The site on uridine diphosphate glucose pyrophosphatase from Helicobacter posed a mixed chemical problem. It combined a cluster of glutamates, strands bearing small and polar residues, and loops in which aromatic and aliphatic side chains lay beside lysines and arginines. A nanobody had to accommodate both signs of charge while covering the nonpolar surface between them.

Target sequence: MPKIAYNNIQVIDCPNSLYFKPKRILYEEEGVAKSWDMVRVHDSVAILLYHVEKQSFVLVKQFRPPVFVSACLYGGQTHDGYTYELCAGIVDKTHKSVEEIACEEVLEECGYEVTPSMLEKIGVFYSTTGISGSKQTMFFVSITQEHYRHKGGGVGIENIELIYLPLAEAEGFIQDEQKCKSIGLGYALTWFQNHGKDRHA

Starting nanobody sequence: QLQLVESGGGLVQAGGSLRLSCTASGSTIAMGWFRQGPGKEREFVASIDWSDGSTYYADSVKGRFTISRDNAKNTLYLQMNSLKSEDTAVYYCAALTRKSIFSSLVHWGKGTRVTVSS

Backbone model:
């Protein structure tokens, strides 16, 4: 039986979301009154993990209902709604650095304990600039089995699958349009090929 | 696993007051109250953003209900004043936990019944 009961998926109006609160920005540009609708979301961190001993990246795979709905119900395509993404989390704690939050996400989602000193900053990027304007800080980390603590999978009712992507398969994976990848994952893998491969492979 | 424990429901006369409580066992980024009346769909009542304290109310309860929080106790409150018979419902606590980005996965409590008699 499939994990997702696809025949039972419904799309309904959501006049009041617990999390997504639409806002309207009113402003003036060169004497012209303008408005722009937005949804406020948190800033985030994302982490590309490379397991040196397995010669593999550690990615996360999960069902994203908006991907299924957009591709299949609205777009007429065949898609299972699963995405491949970096380990990621929101910046929601005022007493912790983005590096500390990144380390917590690596432990919770992927099951590896790392320290802030192990992180290499890939860059800072803005997500969904027409909708939220949120910022994502992207890191890279090399790990070994010594850092392993548990199988990962996320917290609460999350259902996150870990994918070990061999370095040798990464170029083909980037090019495979049948694999739904986040923009951040695509960039991070390309960054590794250009900047990280000679130092870590 | 996040646990939400509601309390404070009961029978009250029209015009009276009740205070609902919901304690969360872990971190949340938003919490709120929804209710389901007899023969009706579950509807939004009020919510609070845990990070900045911003509050939101359904039009049907504005001015009568007040949502608040106690961060030290991880507890959400709903003060319900000037109760009407149409407020009769099972009241559900709802929470968003910290998780992967752009997720709106909601945890629900088991509910607490409020009955307003005339």
């Amino acid at each position: 039986m499939p994990k997702i009961a696809y025949n039972n998926i419904q799309v309904i109006d959501c006049p009041n979301s617990l999390y997504f609160k639409p806002k309207r920005i009113l402003y003036e540009e060169e004497g012209v009154a303008k408005s722009w609708d937005m949804v406020r979301v948190h800033d985030s961190v994302a982490i590309l993990l490379y397991h040196v001993e397995k010669q593999s990246f550690v990615l996360v795979k999960q069902f994203r209902p908006p991907v299924f709905v957009s591709a299949c119900l609205y777009g007429g395509q065949t898609h299972d709604g699963y995405t491949y993404e970096l380990c990621a989390g929101i910046v929601d704690k005022t007493h912790k650095s983005v590096e500390e939050i990144a380390c917590e996400e690596v432990l919770e989602e992927c099951g590896y304990e790392v320290t802030p000193s192990m992180l290499e900053k890939i860059g800072v990027f803005y997500s969904t600039t027409g909708i939220s304007g949120s910022k994502q800080t992207m890191f890279f980390v090399s790990i070994t089995q010594e850092h392993y603590r548990h199988k990962g999978g996320g917290v609460g009712i999350e259902n996150i699958e870990l994918i070990y992507l061999p370095l040798a398969e990464a170029e083909g994976f980037i090019q495979d349009e049948q694999k739904c990848k986040s923009i951040g994952l695509g960039y991070a893998l390309t960054w590794f090929q250009n900047h990280g491969k000679d130092r870590h492979a | 696993q996040l646990q939400l424990v509601e309390s404070g429901g009961g029978l009250v006369q029209a015009g009276g007051s009740l205070r609902l409580s919901c304690t969360a066992s872990g971190s949340t980024i938003a919490m709120g109250w929804f209710r389901q009346g007899p023969g009706k769909e579950r509807e939004f009542v009020a919510s609070i953003d845990w990070s900045d304290g911003s509050t939101y109310y359904a039009d049907s309860v504005k001015g009568r209900f007040t949502i608040s929080r106690d961060n030290a106790k991880n507890t959400l409150y709903l003060q319900m004043n000037s109760l009407k018979s149409e407020d009769t419902a099972v009241y559900y606590c709802a929470a968003l936990t910290r998780k992967s980005i752009f997720s709106s996965l909601v945890h629900w409590g088991k509910g607490t019944r409020v009955t307003v008699s005339s």

All structures and binding effects were predicted by a model, and experiments might show something different. Residues were numbered sequentially along each chain, without an antibody numbering scheme. Each trial made one substitution in the parent, the best design up to that point, and was compared with it.

Trial 1 changed binder serine 104 to tyrosine. The serine lay against target Tyr19 and Phe20. The variant was predicted to bind worse and was dropped. It could not be placed reliably on the target, so its contacts were unknown, although a large ring may have lacked room beside these aromatic residues.

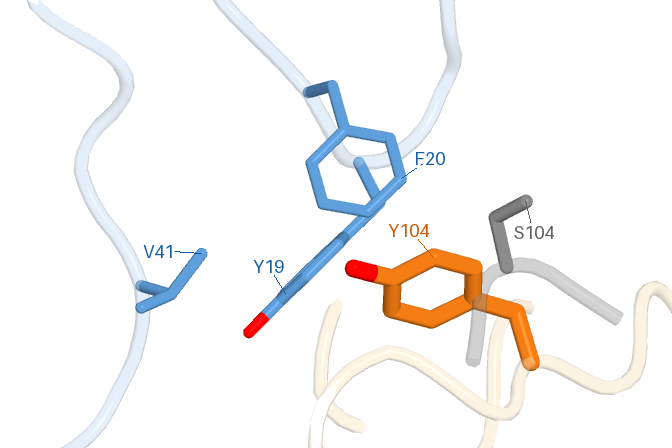
Serine 104 to tyrosine near target Tyr19, Phe20 and Val41, with the old side chain in gray, the new one in orange and target residues in blue. In every panel, a dashed line is a polar contact in that particular model; the text counts only contacts that most of the models share.

Trial 2 changed binder arginine 98 to glutamine. The arginine touched target Ile90, Asp92 and the like-charged Lys93, and formed salt bridges with Asp92, Glu105 and Glu108. Computed binding went down, and the parent was retained. No dependable bound structure emerged. This parent may have relied on the positive charge near the acidic cluster, but that remained an inference.

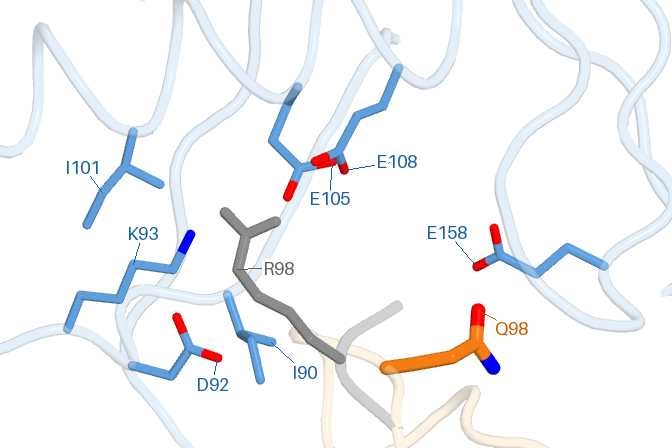
Arginine 98 to glutamine, with target Ile90, Asp92, Lys93, Glu105 and Glu108.

In trial 3, the substitution was tyrosine 56 to arginine, at a binder position resting on target Lys21. Predicted affinity was essentially unchanged, and tyrosine was kept. The arginine preserved the Lys21 contact and hydrogen-bonded to target Asn16 and the backbone of Ser17. Exposed hydrogen bonds compete with water, which may explain why they brought no net benefit.

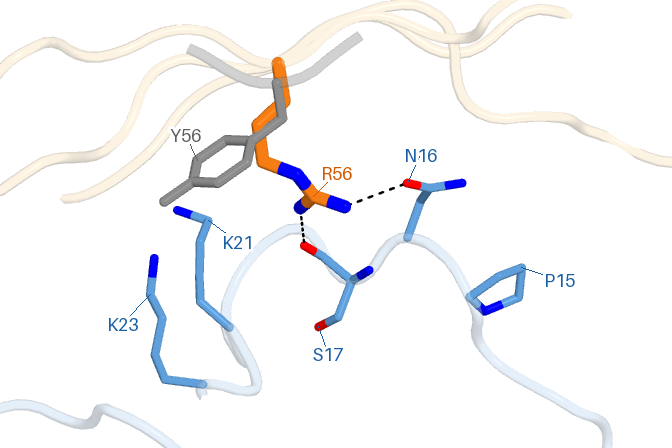
Tyrosine 56 to arginine, with target Asn16, Ser17, Lys21 and Lys23.

Trial 4 changed binder leucine 105 to lysine, replacing a side chain that made nonpolar contact with target Ile157. The variant underperformed in silico and was set aside. Its position on the target was uncertain, but a charged amine was plausibly a poor partner for an isoleucine.

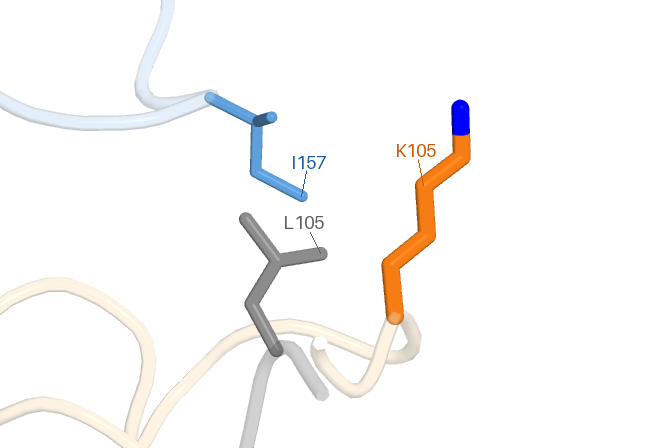
Leucine 105 to lysine beside target Ile157.

Trial 5 changed binder serine 100 to arginine. The serine only grazed target Gln62, Arg64, Ala88, Glu109 and Glu158. Predicted affinity rose sharply, and the variant became the parent. Arg100 formed salt bridges with target Glu85 and Glu109, hydrogen-bonded to Gln62 and the backbones of Leu86 and Ala88, and packed against Val60, Gln62 and Ile160. Its own backbone bonded to target Glu158.

The long side chain appeared to fill an underused pocket, where carboxylates and backbone carbonyls suited its guanidinium group well enough to outweigh the nearby positive charge of target Arg64. Elsewhere, binder Asp49 gained a salt bridge with target Lys23, and binder Trp50 gained packing and a hydrogen bond with target Tyr19. These contacts may also have contributed.

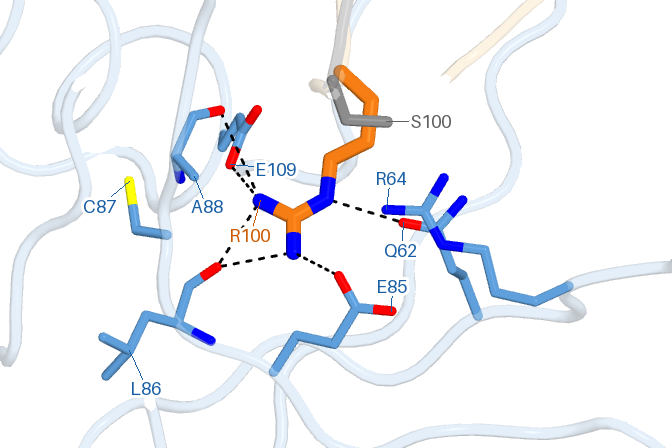
Serine 100 to arginine, with target Gln62, Arg64, Glu85, Leu86, Ala88 and Glu109.

Trial 6 changed binder arginine 98 to proline. In the new parent, this arginine still touched target Ile90 and paired with Asp92, Glu105 and Glu108, close to Lys93. Computed binding stayed about level, and the substitution was not adopted. Proline kept only the Ile90 contact, while binder Arg100 gained packing against target Glu109. The salt bridges at position 98 thus seemed dispensable here. Either Arg100 had reduced the need for them or proline offered a rigidity that glutamine lacked; because trials 2 and 6 had different parents, these explanations could not be separated.

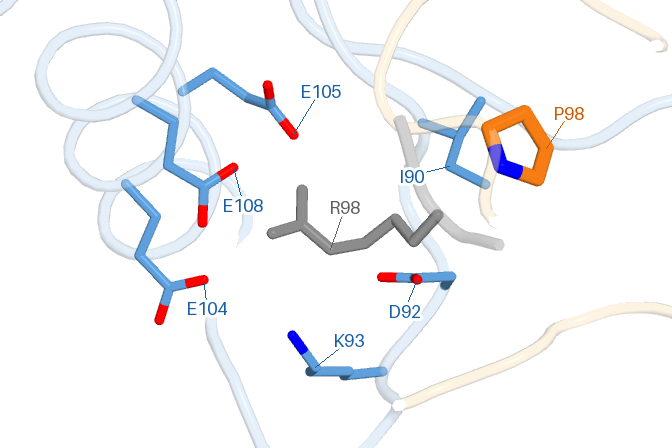
Arginine 98 to proline, with target Ile90, Asp92, Lys93, Glu104, Glu105 and Glu108.

Trial 7 changed binder isoleucine 101 to proline. The isoleucine covered target Ser44, Ala88, Gly89 and Ile90, and its backbone hydrogen-bonded to Arg64. This variant was predicted to bind better and became the parent, carrying both Arg100 and Pro101. Proline gave up the Ile90 contact but kept the others. Binder Lys99 gained a backbone-to-backbone hydrogen bond with target Ile90, and binder Ile29 reached target Asp92, although the backbone of binder Phe102 lost its bond to Arg64. The compact ring probably suited the small target residues while restraining the loop beside Arg100.

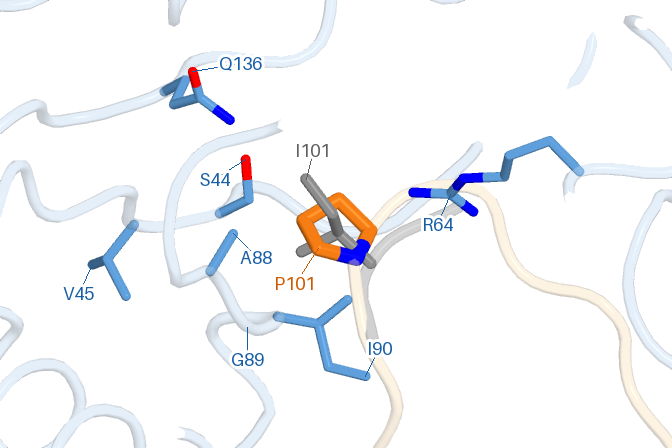
Isoleucine 101 to proline, with target Ser44, Arg64, Ala88, Gly89 and Ile90.

Trial 8 changed binder proline 101 to glutamine, removing the ring that sat on target Ser44, Ala88 and Gly89. Predicted binding was weaker, so proline stayed. Glutamine hydrogen-bonded to target Ser44, Ser134 and Gln136 and retained the backbone bond to Arg64, but no longer packed against Ala88 or Gly89. The added polar contacts apparently did not repay the lost packing and greater flexibility.

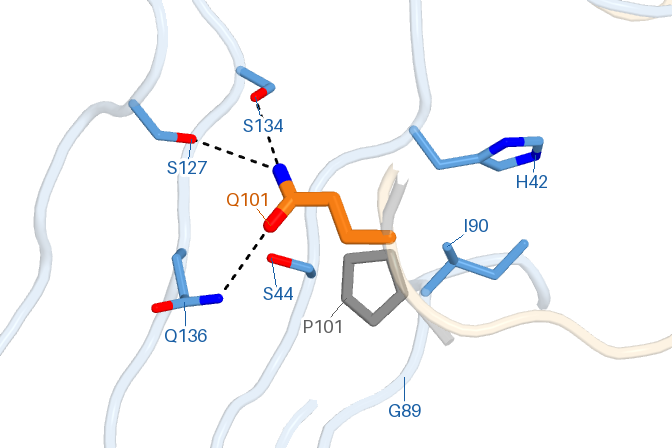
Proline 101 to glutamine, with target Ser44, Gly89, Ser134 and Gln136.

In trial 9, the substitution was leucine 105 to arginine. In this parent, the binder's leucine made only marginal contact with target Ile157. Predicted affinity fell, and the variant was discarded. Arginine hydrogen-bonded to the backbone of target Glu158, but binder Asp49 and Asp52 lost their salt bridges with target Lys23. Together with the lysine result, this suggested that a long, positively charged side chain here disturbed the seating of the nanobody.

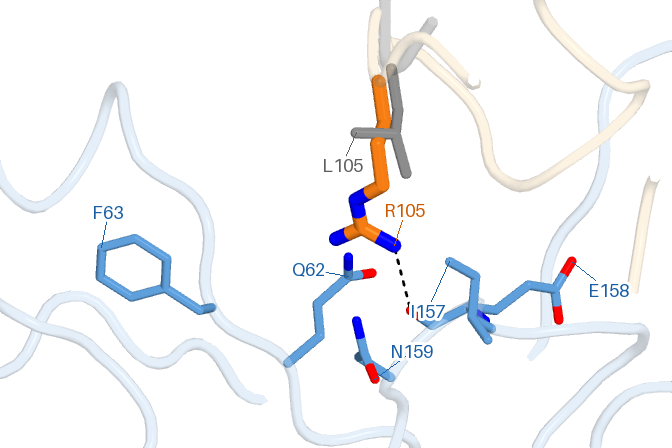
Leucine 105 to arginine, with target Gln62, Ile157, Glu158 and Asn159.

Trial 10 changed binder serine 51 to aspartate, at a position that touched target Arg40. Computed binding went down, leaving the parent in place. The aspartate formed no salt bridge with Arg40 and only brushed target His42 and Asp92, while the bridges from binder Asp49 and Asp52 to target Lys23 disappeared. Another carboxylate in an already acidic loop, near target Asp92, may have displaced that loop.

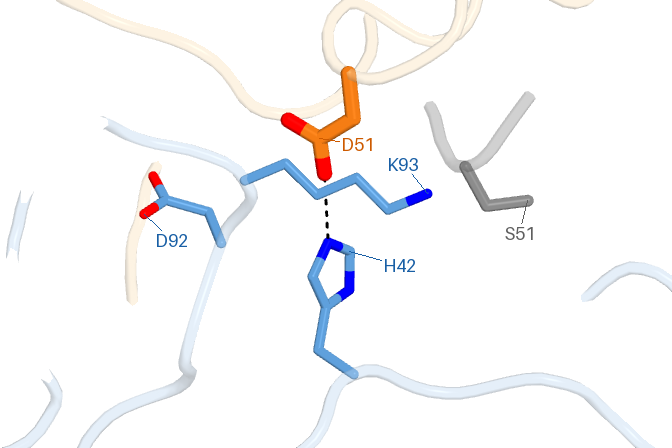
Serine 51 to aspartate, with target His42, Asp92 and Lys93.

Trial 11 changed binder tryptophan 50 to tyrosine. The tryptophan packed against target Tyr19, Arg40, Val41 and His42 and hydrogen-bonded to the Tyr19 backbone. The variant underperformed in silico and was not kept. Tyrosine made no persistent target contact, binder Ser51 left target Arg40, and the Lys23 salt bridges were lost as binder Asp52 paired with Arg40 instead. The broad indole and its NH donor probably provided a fit that a phenol could not reproduce.

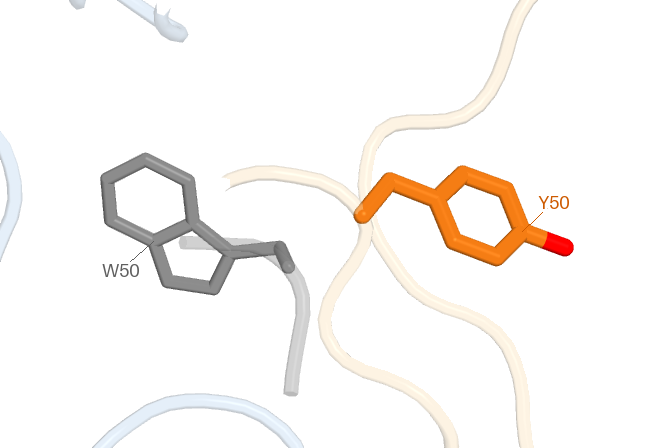
Tryptophan 50 to tyrosine, with no target residue near enough to be drawn.

Trial 12 changed binder aspartate 52 to tyrosine. The aspartate formed a salt bridge with target Lys23. The variant was predicted to bind worse, and aspartate was retained. Tyrosine lay against target Arg40, but binder Ser47, Asp49 and Trp50 lost their polar links to target Lys21, Lys23 and Tyr19, respectively. The charge pair seemed to help align this whole binder segment.

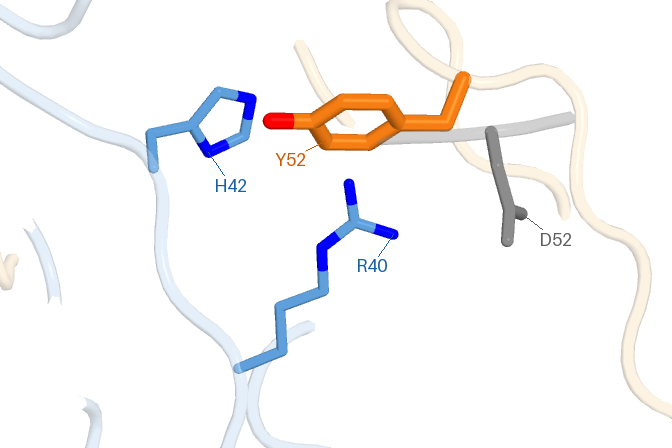
Aspartate 52 to tyrosine, with target Arg40 and His42.

Trial 13 changed binder serine 47 to tryptophan, replacing a residue that hydrogen-bonded to target Lys21. Predicted binding was much weaker, and the parent stood. No trustworthy arrangement of the complex was obtained. A likely cause was that the bulky indole both removed the serine's hydrogen bond and crowded the target loop carrying Lys21.

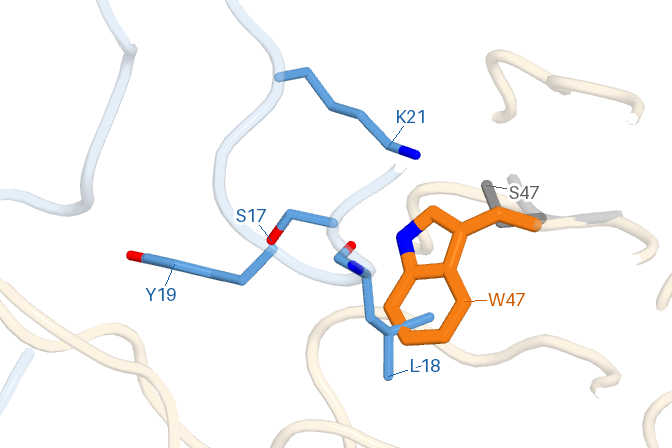
Serine 47 to tryptophan, with target Ser17, Leu18, Tyr19 and Lys21.

In trial 14, the substitution was serine 51 to threonine, again at the binder's contact with target Arg40. Predicted affinity fell, and serine was kept. Threonine only skimmed target Asp92, binder Ile29 lost its contact with that residue, and the salt bridges to target Lys23 were again absent. Because a neutral replacement behaved much like aspartate, charge alone could not explain both results. The loop more likely depended on the small size or conformational preferences of serine.

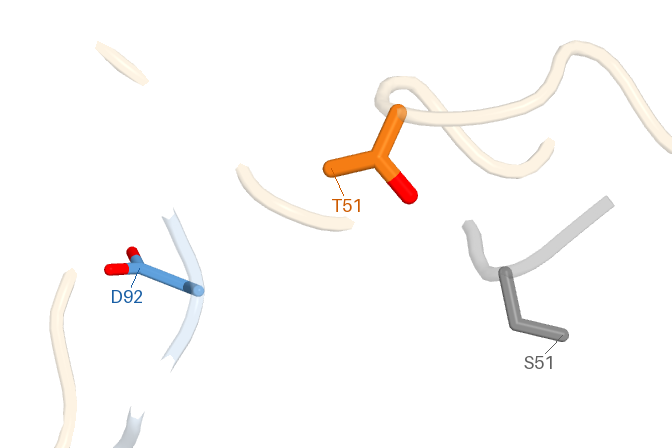
Serine 51 to threonine beside target Asp92.

Trial 15 changed binder proline 101 to tyrosine, over the surface formed by target Ser44, Ala88 and Gly89. The variant underperformed in silico and was dropped. Tyrosine retained contact with Ser44 and Ala88 and the backbone bond to Arg64, but lost Gly89. Binder Ala30 and Phe34 gained contact with target Leu18, whereas binder Ile29 and Phe102 parted from target Asp92 and Ser127, respectively. As with glutamine, a larger residue without proline's backbone restraint appeared to fit less well.

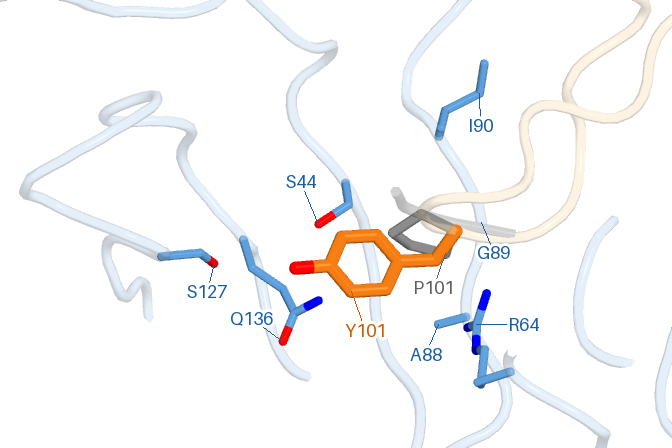
Proline 101 to tyrosine, with target Ser44, Arg64, Ala88, Gly89 and Ser127.

Trial 16 changed binder leucine 105 to isoleucine, where the leucine lightly touched target Ile157. Computed binding was about the same, and the parent was retained. Isoleucine packed more fully against Ile157, with no contact changes elsewhere. The position therefore seemed to accept either aliphatic shape more readily than lysine or arginine.

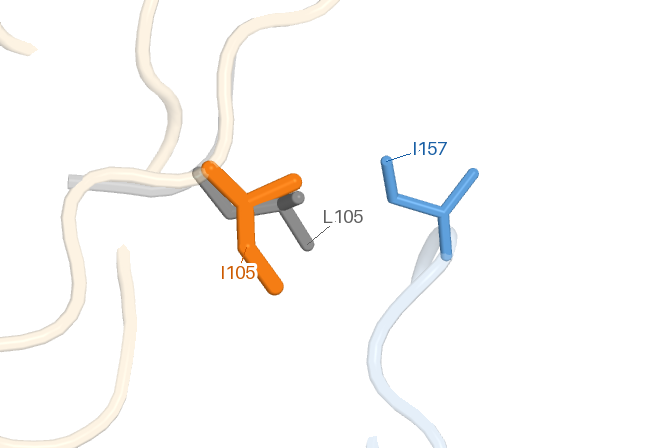
Leucine 105 to isoleucine beside target Ile157.

Trial 17 changed binder alanine 30 to leucine. The alanine was just within reach of target Leu18. Predicted binding was weaker, and alanine stayed. Leucine packed against target Leu18 and Tyr19, and binder Phe34 also met Leu18. However, binder Ser47, Asp49 and Trp50 lost their polar links to target Lys21, Lys23 and Tyr19. The extra bulk may have wedged this target loop away from its other partners.

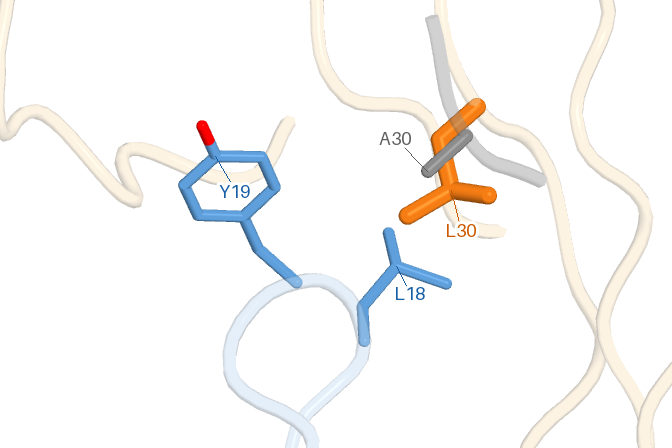
Alanine 30 to leucine, with target Leu18 and Tyr19.

The best design overall came from trial 7 and combined serine 100 to arginine with isoleucine 101 to proline. It was predicted to bind far better than the starting nanobody, with moderate confidence in the modelled interface.

Final nanobody sequence: QLQLVESGGGLVQAGGSLRLSCTASGSTIAMGWFRQGPGKEREFVASIDWSDGSTYYADSVKGRFTISRDNAKNTLYLQMNSLKSEDTAVYYCAALTRKRPFSSLVHWGKGTRVTVSS

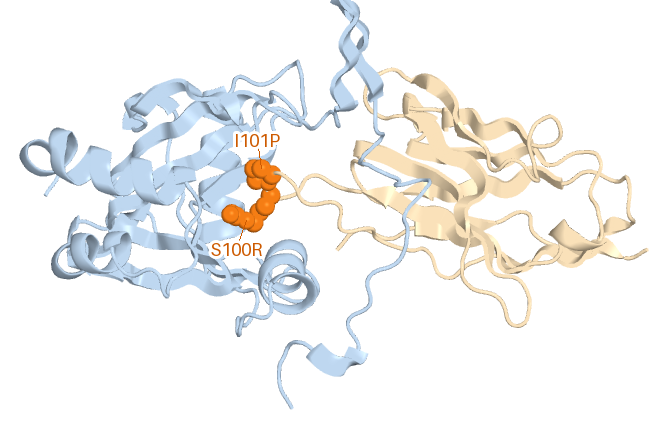
The whole final complex, with the target in pale blue, the binder in pale orange and the substituted Arg100 and Pro101 side chains as orange spheres.

Above all, the predictions favored an arginine at binder position 100, reaching target Glu85, Glu109 and the neighboring backbone, followed by a compact, rigid proline over target Ser44, Ala88 and Gly89. They also favored preserving a second binder patch: small serines at 47 and 51, tryptophan at 50 against target Tyr19 and Arg40 to His42, and aspartates at 49 and 52 facing target Lys23, although position 49 was never varied. Small residues were preferred at binder positions 30 and 104, and an aliphatic one at 105. Position 56 tolerated arginine, and position 98 tolerated proline with Arg100 present, though glutamine there lowered predicted affinity in the starting design.

The predictions argued against added bulk at binder positions 30, 47, 51 and 104, glutamine or tyrosine at 101, tyrosine at 50 or 52, and positive charge at 105. New local contacts did not improve computed binding when they came at the expense of the polar network around target Tyr19, Lys21 and Lys23.